Edits to a minibinder against the ATP synthase epsilon chain

The target was the epsilon chain of ATP synthase from Actinomycetota, a subunit of the enzyme's central stalk.

Target sequence: MAAAPMHIEVVSAESHVLSADVTEVYARSVEGEIGILAGHQPAVIALDIAPVRVVLADGTSQRIAVHRGTLFVDQEGQVILLADIAELESEIDPERARKKRADLEQRLEQGEDELLRASLAKQNVRLQVVDDAPTADA

The site lay on a group of β-strands and their adjoining loops. It offered nonpolar side chains, including V11, A13, F72, I80 and L82, alongside the charged E9, E14, R68 and D84. The binder, a helical protein of 89 residues, faced it mainly with helices 3 and 4 and the loop between them.

Starting binder sequence: PSEANRRLIEDLREILKVLEDPGEQRKAVAAFVKRYENDPELSEELREGVARIKRLQDAMDKIKAGLGINPFTDVLRKGIQFLIDQARN

This is the structural model for those sequences.
């Protein structure tokens, strides 16, 4: 029951996704991969369309599909992720995401479309999150 | 939409007008949350939306010096618009 050194709030425009004590936060930022542990300097980190992984105080991991997010770290171990869309891996239906991806890929064969590309990227990050799920530990 | 929902929408639109002024934004959100967080005429879904707006503002308040306001203002704007859309249904 030791207290975790950090706390994360994940909030999106349409939901409050997660509030938890965590020991580690991993994200792929627009500039590369970053890991945040206790004592990290204050930071503002842009995430475009990226998976985020947190390690909870009990040692379990949670993965989050993020669309256009910003990650903040303060000096006291508060971590805040604000995003247009943030989805826990448990909330993602992988079969539905695969079907949507296939449909979008077919439509893009008929012509480039910026909105279709954005929708495809959303499905790709959803699938990255669920495909990296720790099924080996179950 | 019901009269309670129309009032909610009107108050949300007033917040949208002050989003670029952080002091006025904070005041407007605080007043909005106080008015609606326990309003028995709102559905549970809409009350959850009000709570989400509060959580967005609270998160913005925790992030201080050195902030770019545009990313957070955009998320709050989208959250407000989402709640307006819910209230119209």
């Amino acid at each position: 029951m030791a207290a975790a050194p950090m706390h994360i709030e994940v909030v999106s425009a349409e939901s409050h996704v997660l509030s938890a004590d965590v020991t580690e936060v991993y994200a792929r930022s627009v500039e590369g991969e970053i890991g945040i542990l206790a004592g990290h300097q204050p930071a503002v980190i842009a995430l475009d369309i990226a998976p985020v992984r947190v390690v909870l105080a009990d040692g379990t991991s949670q993965r989050i599909a993020v669309h256009r997010g910003t990650l903040f770290v303060d000096q006291e171990g508060q971590v805040i992720l604000l995003a247009d869309i943030a989805e826990l891996e448990s909330e993602i239906d992988p079969e539905r995401a695969r079907k949507k991806r296939a449909d979008l890929e077919q439509r893009l064969e008929q012509g480039e479309d910026e909105l279709l590309r954005a929708s495809l990227a959303k499905q790709n990050v959803r699938l990255q999150v669920v495909d990296d799920a720790p099924t080996a530990d179950a | 939409p019901s009269e309670a929902n129309r009032r909610l929408i009107e108050d949300l639109r007033e917040i949208l007008k002050v989003l670029e002024d952080p002091g006025e934004q904070r005041k407007a959100v605080a007043a909005f949350v106080k008015r609606y967080e326990n309003d028995p005429e709102l559905s549970e879904e809409l009350r959850e939306g009000v709570a989400r707006i509060k959580r967005l503002q609270d998160a913005m308040d925790k992030i201080k010096a050195g902030l770019g306001i545009n990313p957070f203002t955009d998320v709050l704007r989208k959250g407000i618009q989402f709640l307006i859309d819910q209230a119209r249904n």

All structures and binding effects described here were computed, and none should be taken as an experimental measurement. Each mutant was made from, and compared with, the best design so far, called the template. Edits always refer to binder residues.

Mutant 1. According to the prediction, the I63W, K78N variant bound far worse than the template. In the template, I63 on helix 3 lay against target F72 and I80, while K78 on helix 4 formed a salt bridge with target D84. The mutant could not be placed reliably. A bulky indole may have crowded the site, and neutral asparagine could not keep the charge pair, but the two effects were not separable.

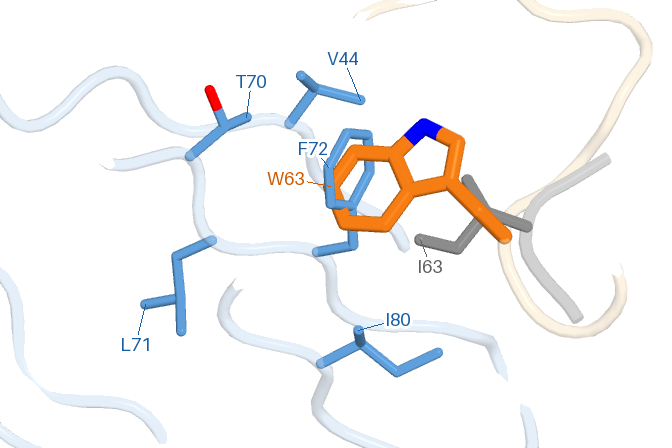
I63W, laid onto the template's pose, near target V44, T70, L71, F72 and I80, with the old side chain gray, the new one orange and target residues blue. Each close-up shows one of several predicted models, with close polar atoms joined by dashes; some don't hold up in repeat predictions, and the text doesn't count them.

Mutant 2. Variant V75S was predicted to be a compromised binder. V75, on helix 4, had rested against target A13, and with serine no dependable pose emerged. A small hydroxyl side chain was probably a poor substitute for valine against this nonpolar spot.

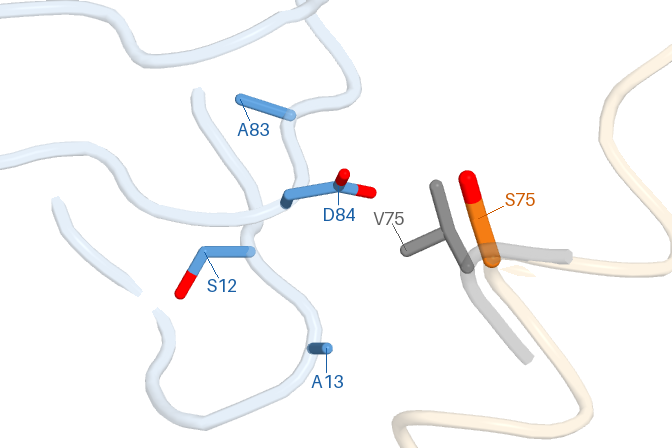
V75S near target S12, A13, A83 and D84.

Mutant 3. Against the template, I63V likely tied on predicted binding. The shorter side chain kept target F72 but lost target I80. Meanwhile, binder L56 and A59 reached target L82, and binder F72 reached target T70, which may have offset the loss. The edit was not kept.

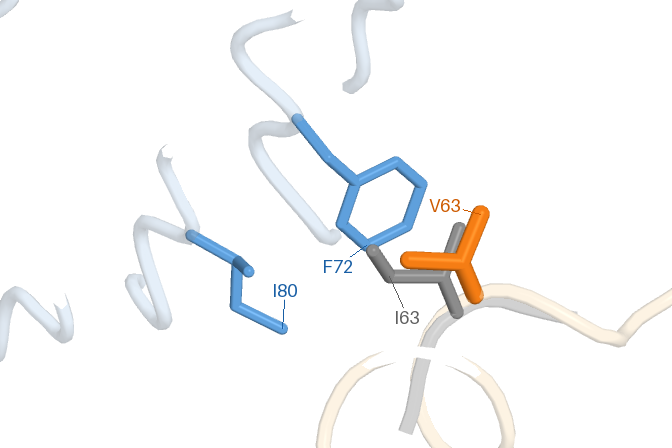
I63V with target F72 and I80.

Mutant 4. In the prediction, the L56I, G79A variant bound about as well as the template. Position 56, on helix 3, switched from target V11 to L82. On helix 4, alanine made a fuller contact with target A13, which glycine had only grazed. Binder A59 gained target L82 and binder F72 gained target T70, but binder I63 lost target I80. Contacts seemed to be redistributed without net benefit, and the template stood.

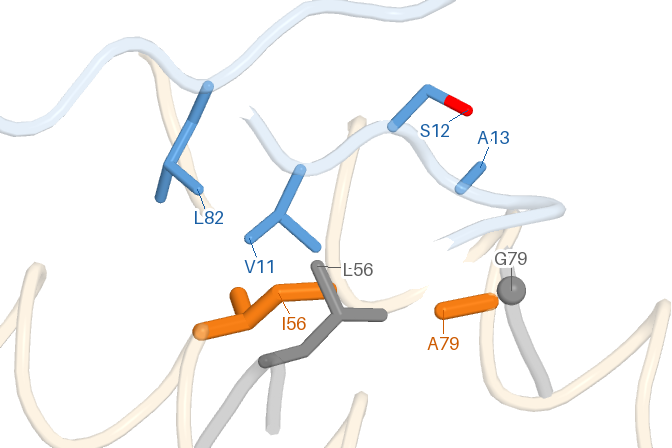
L56I and G79A with target V11, S12, A13 and L82.

Mutant 5. Variant K78A behaved as a weaker binder in the model. The lysine had lain along target D84 and paired with its charge, despite the similarly charged target R68 nearby. Alanine left the pose uncertain. As with mutant 1, this suggested that the bridge was worth more than any repulsion cost.

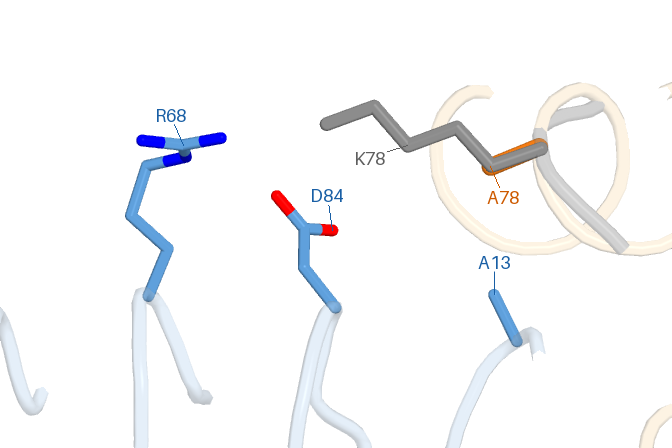
K78A, laid onto the template's pose, near target A13, R68 and D84.

Mutant 6. Against the template, E10R was expected to win on binding. Neither glutamate nor arginine at this helix 1 position touched the target consistently, and the only new contact was between binder P71 and target T70. The charge reversal may have acted indirectly, as the contacts explained little. E10R was carried forward into the template.

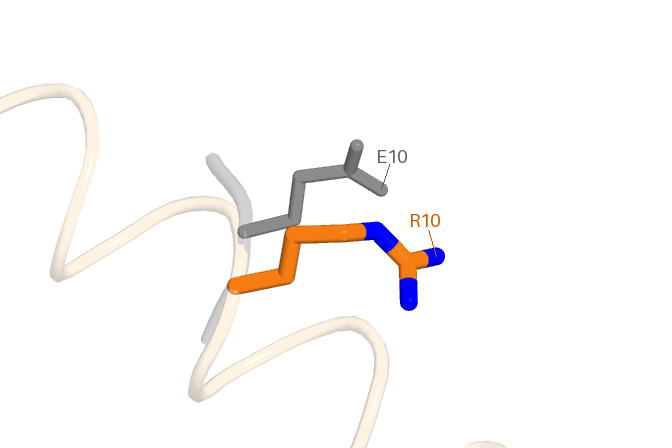
E10R, with no target residue close enough to be drawn.

Mutant 7. The R55L variant was predicted to bind worse than the template. On helix 3, the arginine had only brushed target V11 and V17, whereas leucine settled against target H16. Binder F72 gained target T70, but binder V75 lost target L82. That lost nonpolar contact may have outweighed the additions.

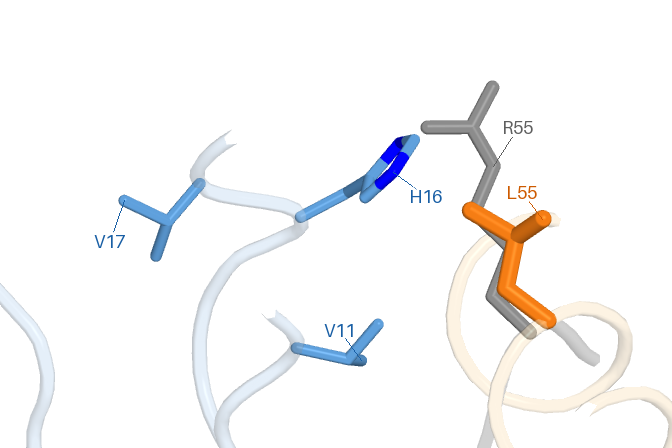
R55L with target V11, H16 and V17.

Mutant 8. Variant K62R was modelled as an impaired binder. The lysine, on helix 3, had lain against target I80, and the arginine mutant had no well-defined placement. Since the charge was conserved, the broader guanidinium group may have fitted less well than lysine's slender chain.

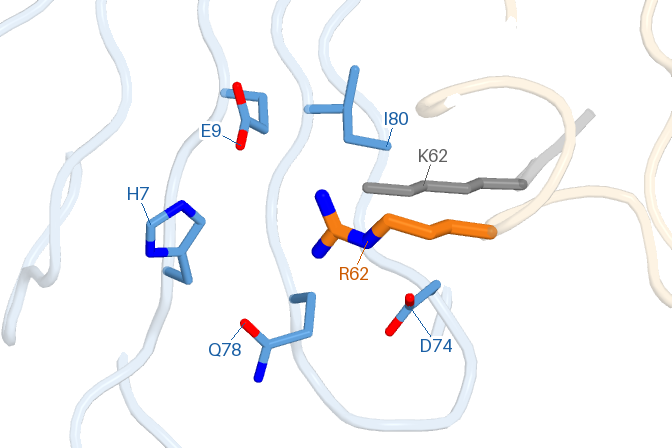
K62R near target H7, E9, D74, Q78 and I80.

Mutant 9. Against the template, F82Q likely lost heavily on predicted binding. The phenylalanine, on helix 4, had leaned on target E14, and glutamine gave no trustworthy pose. An aromatic ring can cover the aliphatic part of a glutamate, and a flexible amide presumably could not supply the same surface.

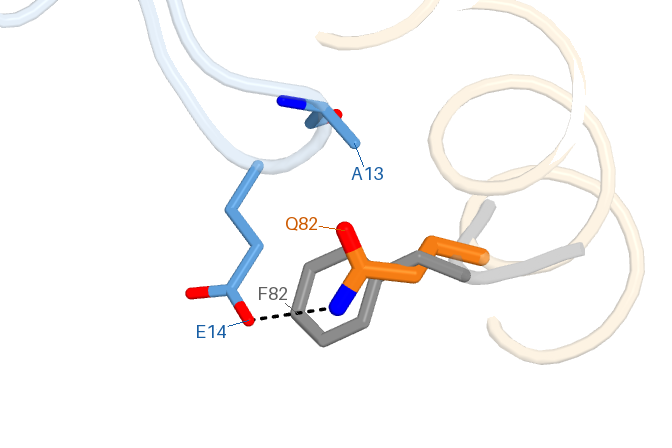
F82Q near target A13 and E14.

Mutant 10. According to the prediction, the V75A variant bound far worse than the template. In this template, V75 touched target A13, L82 and A83, and with alanine the binder could not be positioned with any certainty. Because alanine and serine both fared poorly, the position appeared to need valine's bulk as well as its nonpolar character.

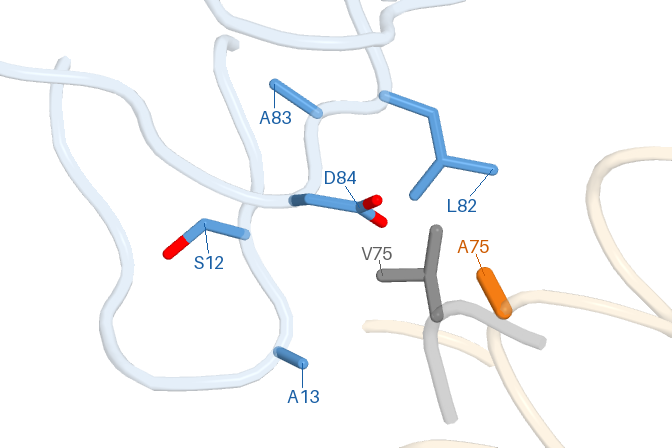
V75A near target S12, A13, L82, A83 and D84.

Mutant 11. Variant L67M, F82Y was computed to be roughly equivalent to the template. Methionine at the end of helix 3 kept leucine's contact with target V44, and tyrosine kept the contact with target E14. Binder R55, A59 and F72 gained target V17, V11 and I80, respectively, without evident benefit. Unlike glutamine, tyrosine preserved the ring at position 82, which may explain its tolerance. Neither edit was kept.

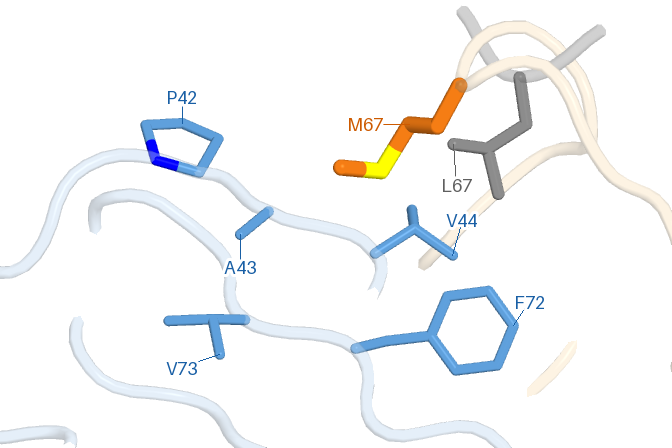
L67M with target P42, A43, V44, F72 and V73.

Mutant 12. Against the template, L56I was predicted to win on binding by a wide margin. Isoleucine stayed on target V11, and its β-branched shape seemed to reseat the residues beyond it. Binder I63 gained target L82, L67 gained target D74, and I69 gained target F72. In exchange, binder A59, P71 and F72 lost target I80, T70 and L82, respectively. The tie in mutant 4 had come with G79A and without E10R, so either difference could have masked the benefit. L56I joined the template.

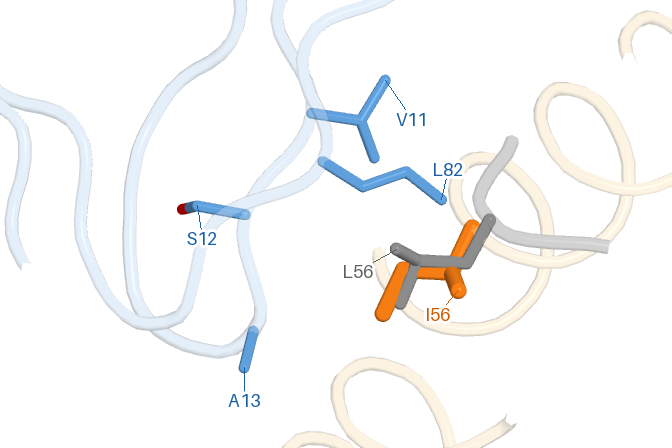
L56I with target V11, S12, A13 and L82.

Mutant 13. In the prediction, the Q25T, Q81E variant bound better than the template. Neither position 25 on helix 2 nor position 81 on helix 4 made lasting contact with the target, before or after. The contacts therefore did not explain the gain, and neither edit could be credited alone. Both were carried forward.

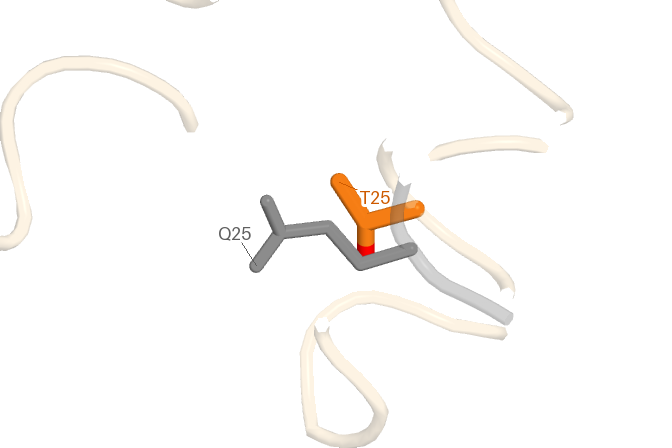
Q25T, with no target residue close enough to be drawn.

Mutant 14. Variant I63V was modelled as a severely compromised binder. I63 now spanned target F72, I80 and L82, and valine retained only F72. Binder K62 lost its salt bridge to target E9, and binder L67 left target F72 and D74. New contacts from binder A59 to target I80, and from binder F72 to target F72 and I80, did not compensate. The edit had been neutral in mutant 3, so the newer arrangement apparently depended more on isoleucine's reach.

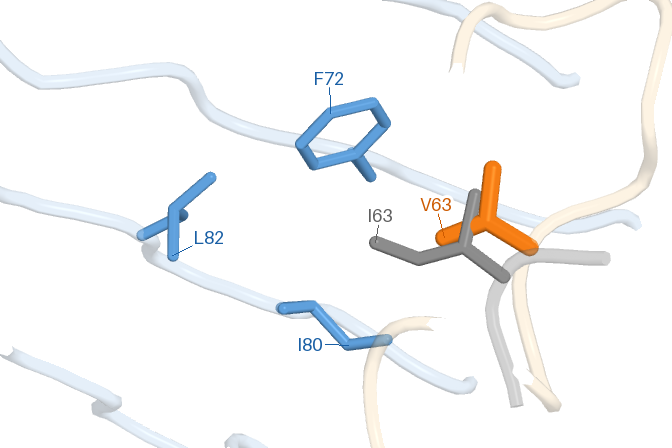
I63V with target F72, I80 and L82.

Mutant 15. Against the template, E44P likely lost badly on predicted binding. Neither side chain at this helix 3 position engaged the target. Nevertheless, binder I63 lost target L82 and binder L67 lost target F72 and D74, while binder A59 gained target I80 and binder F72 gained target F72 and L82. Proline restricts the backbone and may have shifted the helix that carried these contacts.

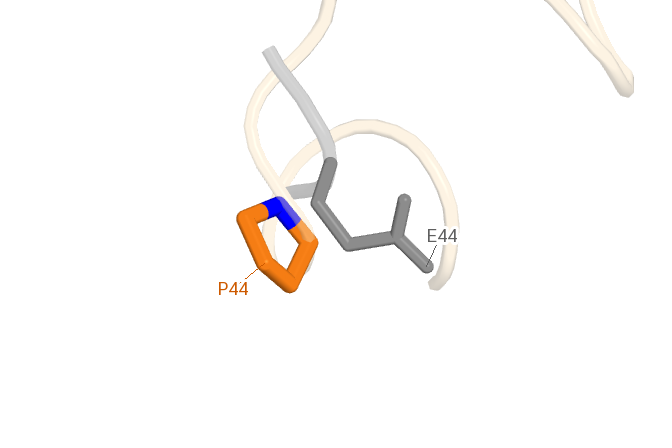
E44P, with no target residue close enough to be drawn.

Mutant 16. According to the prediction, the E45K variant bound far worse than the template. This helix 3 position also stayed clear of the target, yet binder I63 and L67 lost the same contacts as in mutant 15. Binder R52, A59 and L67 gained target S15, I80 and V44, respectively. Reversing a charge near the start of the helix may have disturbed it, although the contacts did not reveal how.

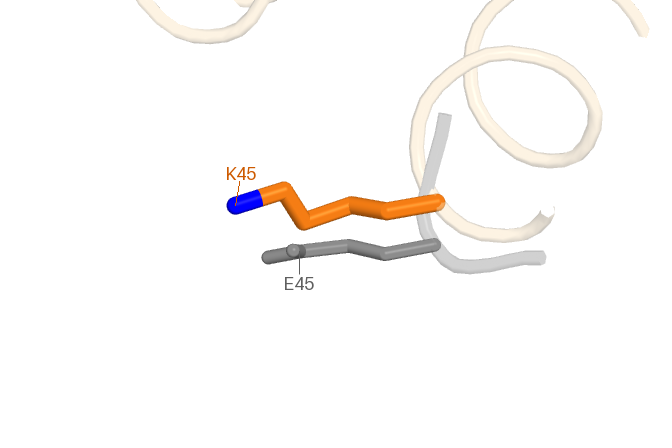
E45K, with no target residue close enough to be drawn.

The best design overall was mutant 13, which carried E10R, Q25T, L56I and Q81E. It was predicted to bind far better than the starting design, and its interface was modelled with confidence.

Final binder sequence: PSEANRRLIRDLREILKVLEDPGETRKAVAAFVKRYENDPELSEELREGVARIKRIQDAMDKIKAGLGINPFTDVLRKGIEFLIDQARN

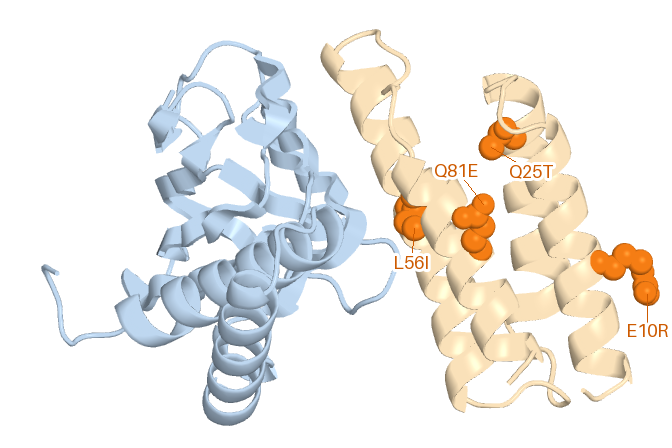
The final complex, with the target pale blue, the binder pale orange and side chains that differ from the start shown as orange spheres.

The predictions favored a nonpolar core of closely fitted, branched side chains: binder I56 on target V11, I63 across target F72, I80 and L82, and V75 against target S12, A13, L82 and A83. Binder L67, I69 and P71 added further cover around target F72. At the edges, they favored lysines at binder positions 62 and 78, paired with target E9 and D84, and an aromatic ring at position 82 over target E14. Binder R52 added a hydrogen bond to the backbone of target A13, though it was never varied.

The predictions disfavored smaller side chains at binder position 75, and at 63 once the core had rearranged, as well as the paired I63W and K78N edits. They also argued against removing the charge at 78 or the ring at 82, and against leucine at 55 or arginine at 62. Away from the interface, they favored R10 and the T25, E81 pair, and retaining the glutamates at 44 and 45 rather than introducing proline or lysine, respectively.